# Fitting a helical minibinder to XisI

The site on XisI, a protein from Cyanobacteriota, posed a problem of mixed chemistry. Its strands offered nonpolar side chains, while nearby loops exposed charges and backbone groups. A binder had to cover the greasy surface without stranding polar atoms away from water or a partner.

Target sequence: MDNTLRYADILTQVLRKESSLQPRLQKLKISPVCDKESGQFLIIMTGWEKENWTNTILFHARLLDGKIVIEDDNFEEGLIPVLIQAGIPPEDIINGLILESD

Starting minibinder, 93 residues: NKLSEKLVNMSDEELREYIRKELYKGDYSEKEIIKRALKILEIILEFFKDDSEEQILKMRQLVYVSAEKSPEAGIDKIIKIRDAYKKEYEKNQ

All structures here were computed rather than measured, so every effect on binding was a prediction.

Binder helix 4 lay across the site, supported by helix 5. Each round began from the best design so far, and only improvements were carried forward.

## Helix 4 beside the target's Asn74 loop

Round 1 made p.Arg60Lys in helix 4, where the arginine formed a salt bridge with target Glu76. Its predicted standing fell far below that of the starting design. No reliable bound arrangement emerged. Positive charge alone was apparently insufficient, perhaps because lysine presents its hydrogen-bond donors in a different geometry.

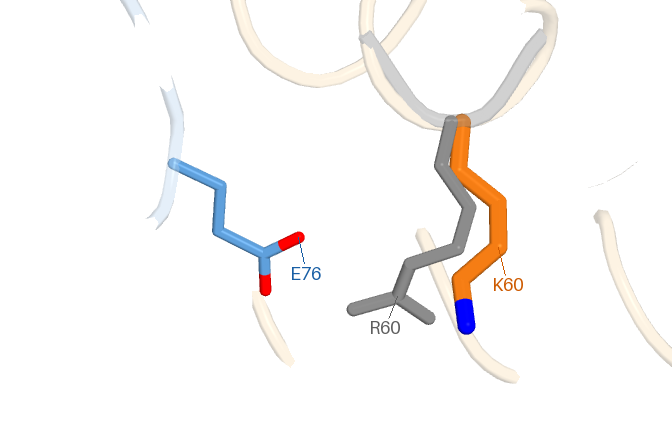
The p.Arg60Lys variant is laid onto the earlier pose beside target Glu76, with the old side chain gray, the new one orange and target residues blue. These views use one predicted model apiece and draw its polar contacts as dashes; the text goes by what most predictions agree on, which may be fewer bonds.

Round 2 made p.Val65Ala in helix 4, where valine rested against target Leu58 and Asn74. The variant was predicted to bind far worse. Alanine reached only Asn74, and the binder shifted, drawing its Lys58 and Leu62 off target Pro23. Valine's branched side chain probably helped seat the helix.

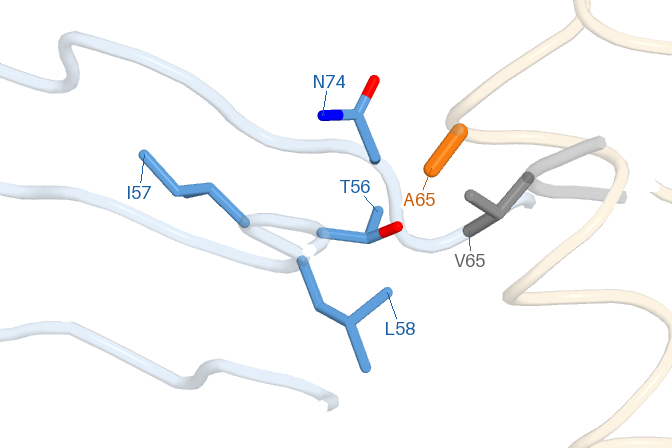
Mutation p.Val65Ala is shown with target Thr56, Ile57, Leu58 and Asn74.

## The binder's loop and flanking helices

Round 3 made p.Asp51Glu at a loop residue with no lasting target contact. The binder carrying it outperformed the starting design in predicted binding, and the mutation was kept. Glu51 formed a salt bridge with target Arg24, suggesting that an extra methylene brought the same charge within reach.

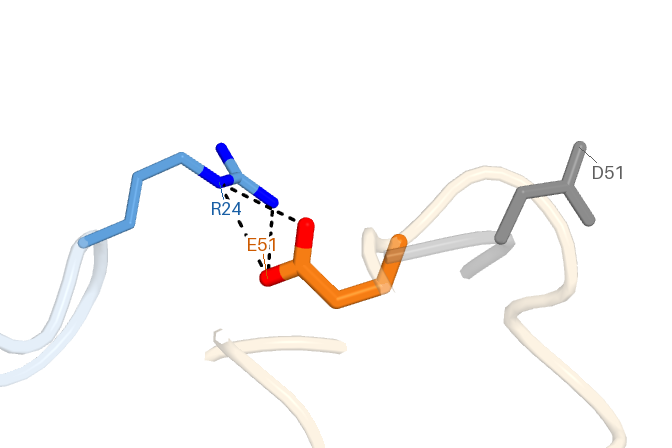
Mutation p.Asp51Glu is shown beside target Arg24, with the old binder laid onto the new pose.

Round 4 made p.Leu38Ile in helix 3, where leucine only grazed target Glu76. Predicted binding showed no clear movement, so leucine stayed. Isoleucine was equally peripheral, which likely explained the tolerance, although binder Gln61 gained a hydrogen bond to the backbone of target Glu76.

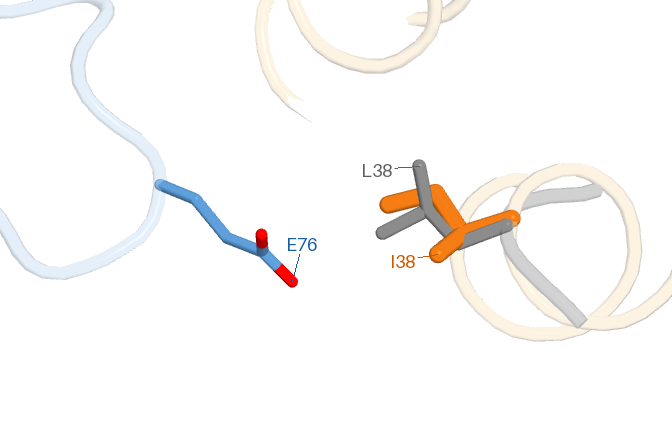
Mutation p.Leu38Ile is shown near target Glu76.

Round 5 made p.Ile81Ser in helix 5, where isoleucine brushed target Gln26. Its computed standing was far below the best design so far. Serine held no steady contact, and the binder shifted, losing packing against target Pro23 and Leu28 and a backbone hydrogen bond to target Asn74. Isoleucine may have braced the binder's helices in a way that small, polar serine could not.

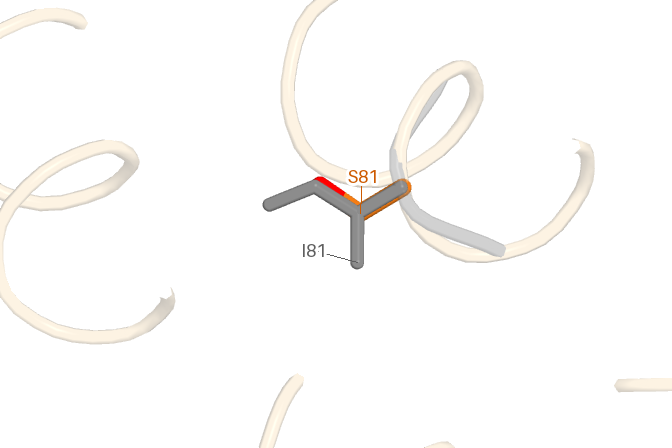
Mutation p.Ile81Ser is shown with the old binder laid onto the new pose and no target residue near enough to draw.

## Helix 4 and the target's loop backbones

Round 6 made p.Gln61Trp in helix 4, where glutamine lay against target Phe75 and hydrogen-bonded to the backbone of target Asn74. The variant was expected to bind far worse. It had no dependable pose, so crowding by the large indole ring could only be inferred.

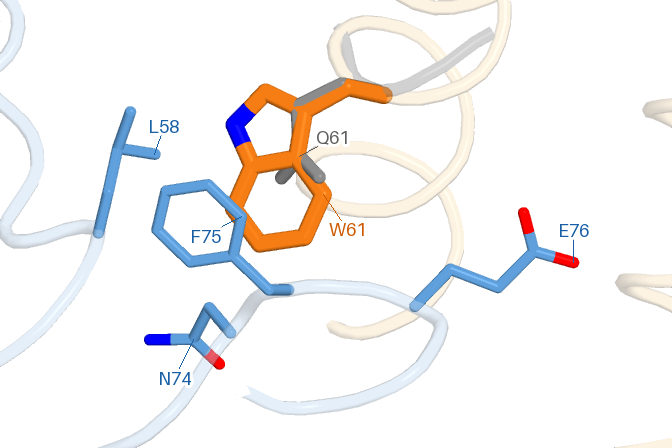
The p.Gln61Trp variant is laid onto the earlier pose among target Leu58, Asn74, Phe75 and Glu76.

Round 7 made p.Gln61Phe, replacing the same glutamine beside target Asn74 and Phe75. This binder was predicted to underperform the best design so far by a wide margin. Its placement was again uncertain, suggesting that even a smaller rigid ring fitted poorly.

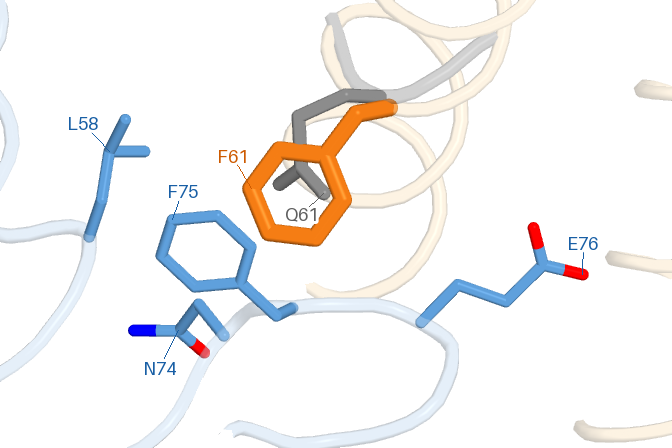
The p.Gln61Phe variant is laid onto the earlier pose among target Leu58, Asn74, Phe75 and Glu76.

Round 8 made p.Gln55Met in helix 4. The glutamine hydrogen-bonded to the target backbone at Gln22 and Arg24 and leaned on Pro23 and Arg24. Predicted binding moved sharply downward. No trustworthy pose remained, plausibly because methionine, though similar in size, could not reproduce the amide's hydrogen bonds.

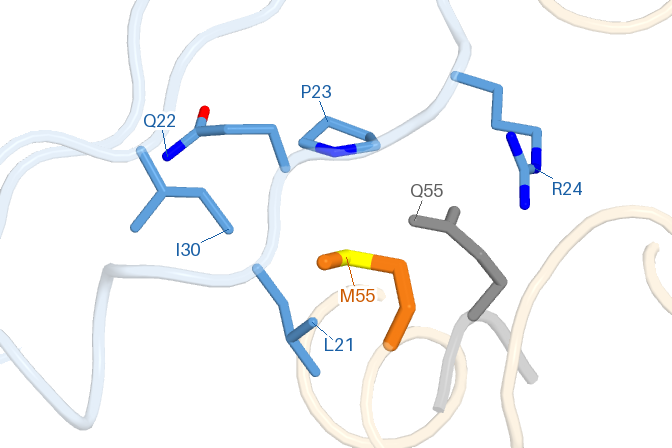
Mutation p.Gln55Met is shown with target Leu21, Gln22, Pro23, Arg24 and Ile30.

## The polar rim

Round 9 made p.Glu68Lys in helix 4, where glutamate made glancing contact with target Asn74. Its predicted standing was above the best design so far, and it was kept alongside Glu51. Lys68 hydrogen-bonded to target Asn74, while binder Gln61 lost its bond to that residue's backbone. Lysine supplied a donor and may also have relieved repulsion from nearby target Asp73.

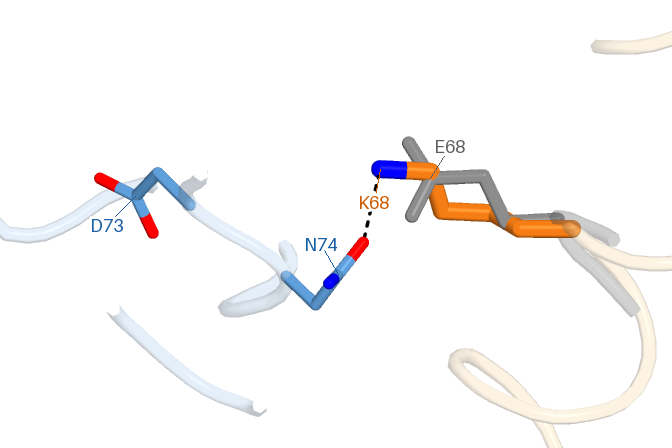
Mutation p.Glu68Lys is shown with target Asp73 and Asn74.

Round 10 made p.Lys80Asp in helix 5, where lysine formed a salt bridge with target Glu49. The variant was predicted to bind better and became the best design so far. Aspartate only skimmed target Gln26 and Lys50, so direct contacts did not explain the gain. A more favorable charge near target Lys50 was one possibility.

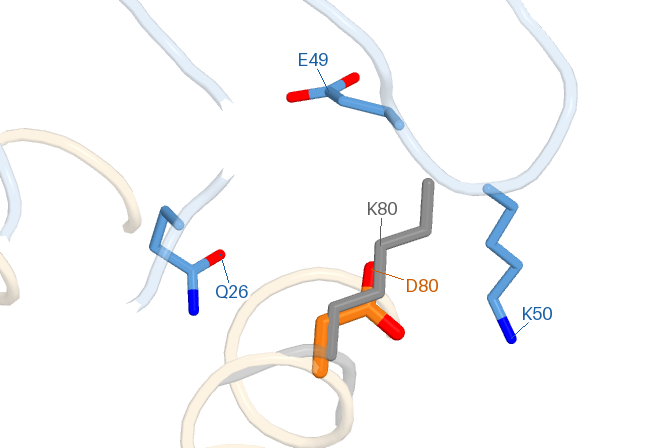
Mutation p.Lys80Asp is shown with target Gln26, Glu49 and Lys50.

Round 11 combined p.Gln55Met with p.Tyr85Glu. Binder Gln55 held the target backbone at Gln22 and Arg24, while Tyr85, in helix 5, covered target Leu25. The binder carrying both greatly underperformed the best design so far in modelled binding. Met55 touched target Leu21 and Glu85 paired with target Arg24, but the glutamine's hydrogen bonds disappeared, as did some packing by binder Met59 and Leu62. Given round 8, losing glutamine could have sufficed; the effect of p.Tyr85Glu was not isolated.

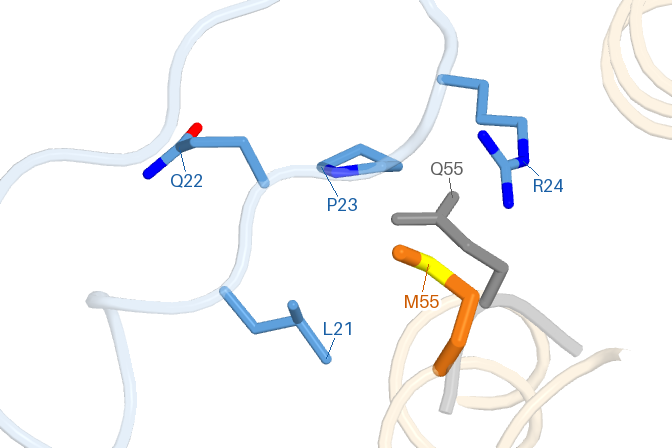
Mutation p.Gln55Met from this pair is shown with target Leu21, Gln22, Pro23 and Arg24.

## The nonpolar center and its borders

Round 12 made p.Gln61Leu, where glutamine now simply rested on target Phe75. Predicted binding stayed about level, and glutamine was retained. Leucine preserved that packing, while binder Lys58 gained hydrogen bonds to the target backbone at Glu18 and Leu21. Together with the aromatic variants, this suggested that size and shape mattered more here than polarity.

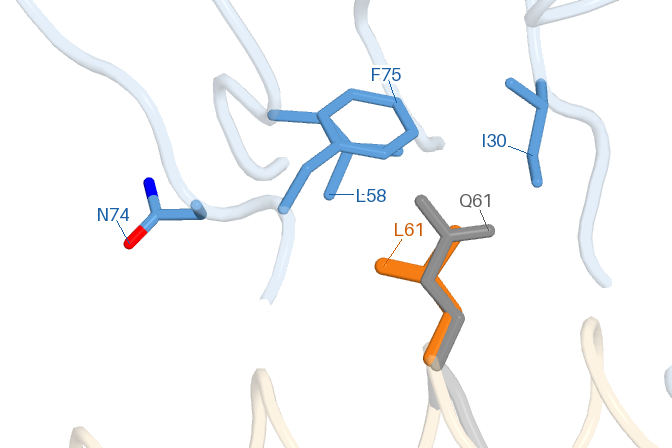
Mutation p.Gln61Leu is shown with target Ile30, Leu58, Asn74 and Phe75.

Round 13 made p.Leu62Trp in helix 4, where leucine nestled among target Pro23, Gln26, Leu28 and Met45. Its predicted standing dropped far beneath the best design so far. Tryptophan kept those neighbors except Pro23, which binder Lys58 also lost. Despite new contacts elsewhere, the ring probably disturbed a close fit.

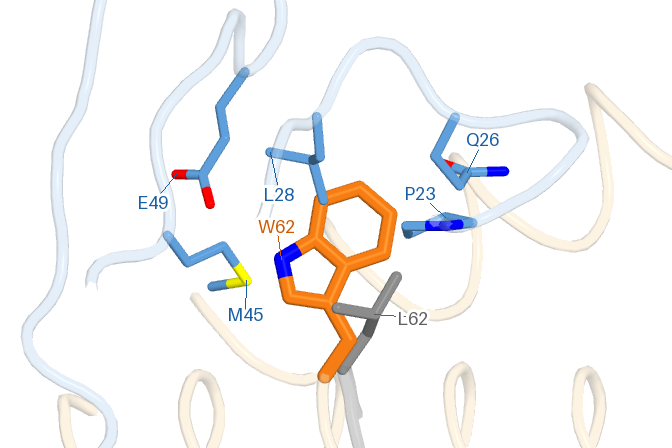
Mutation p.Leu62Trp is shown with target Pro23, Gln26, Leu28, Met45 and Glu49.

Round 14 made p.Ile81Met at the helix 5 isoleucine that lightly touched target Gln26. The variant was predicted to bind about equally well and was not kept. Methionine settled against Gln26, and binder Lys77 gained a hydrogen bond to the same target residue. Unlike serine, methionine presumably preserved the supporting nonpolar bulk.

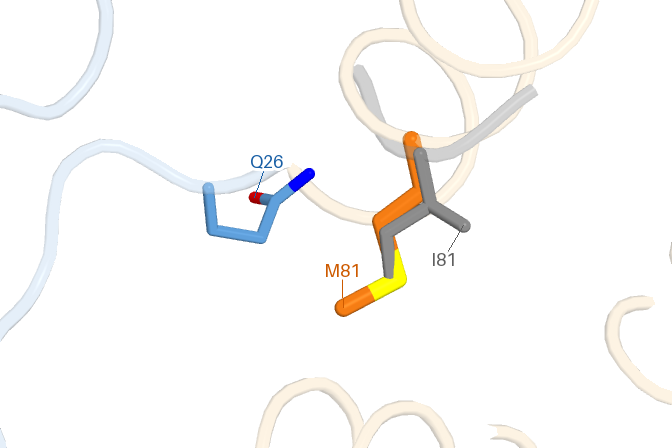
Mutation p.Ile81Met is shown beside target Gln26.

Round 15 made p.Arg60His at the arginine paired with target Glu76. This binder roughly matched the best design so far in computed binding, so arginine stayed. Histidine hydrogen-bonded to Glu76. Arginine and histidine both carry planar nitrogen donors, which might explain why they served where lysine had not, although lysine was tried in an earlier design.

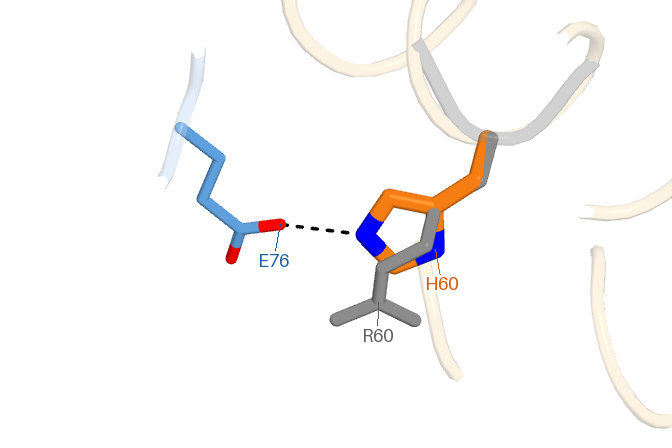
Mutation p.Arg60His is shown beside target Glu76.

Round 16 combined p.Lys58Met and p.Ser66Arg in helix 4. The lysine lay against target Leu21, Pro23 and Ile30, while the serine had no stable target partner. Predicted binding moved upward, and both mutations were kept. Met58 retained lysine's neighbors, and Arg66 formed a salt bridge with target Glu49 and a hydrogen bond to target Thr56. Elsewhere, binder Gln61 gained bonds to the target backbone, while binder Leu62 and Lys69 released target Pro23 and Thr56, respectively. Removing charge from a greasy patch and adding an ion pair were both plausible benefits, but neither was tested alone.

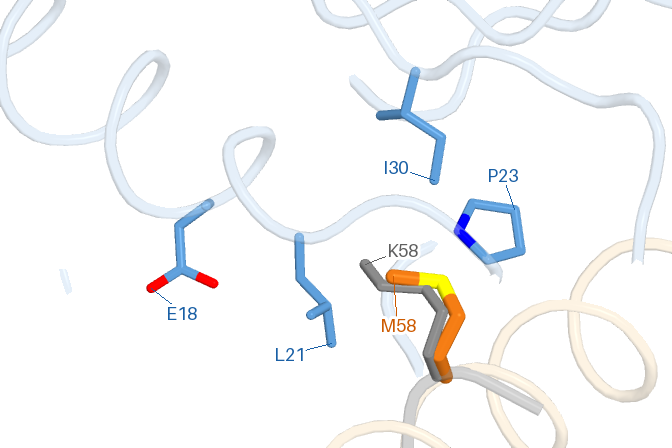
Mutation p.Lys58Met is shown with target Glu18, Leu21, Pro23 and Ile30.

## The whole interface

The best design overall carried p.Asp51Glu, p.Lys58Met, p.Ser66Arg, p.Glu68Lys and p.Lys80Asp. It was predicted to bind far better than the start, with a confidently modelled interface.

Final sequence: NKLSEKLVNMSDEELREYIRKELYKGDYSEKEIIKRALKILEIILEFFKDESEEQILMMRQLVYVRAKKSPEAGIDKIIDIRDAYKKEYEKNQ

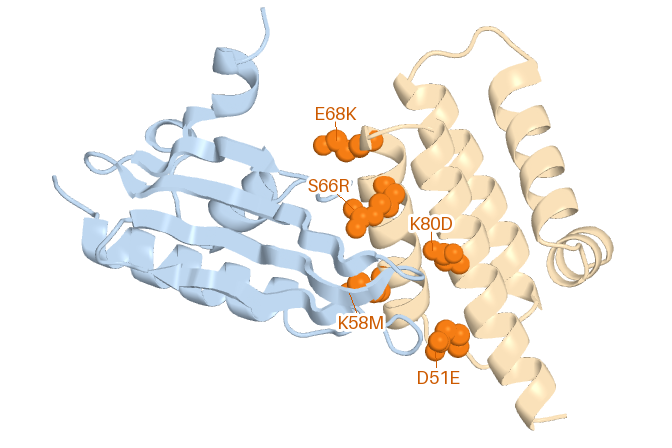
The final complex is shown with the target pale blue, the binder pale orange and side chains that differ from the start as orange spheres.

The predictions favored an interface carried by binder helix 4. Gln55 supplied an amide for the target backbone, while Met58, Leu62 and Val65 covered nonpolar surface. Position 61 accepted glutamine or leucine, and position 60 accepted arginine or histidine opposite target Glu76. In helix 5, position 81 suited a sizable nonpolar residue.

Around this center, the predictions favored complementary partners: binder Glu51 for target Arg24, Arg66 for target Glu49, Lys68 for target Asn74, and Asp80 for target Lys50, a salt bridge in the final model. They argued against aromatic rings at binder position 61, tryptophan at 62, alanine at 65, serine at 81, lysine at 60, and trading the amide at 55 for methionine.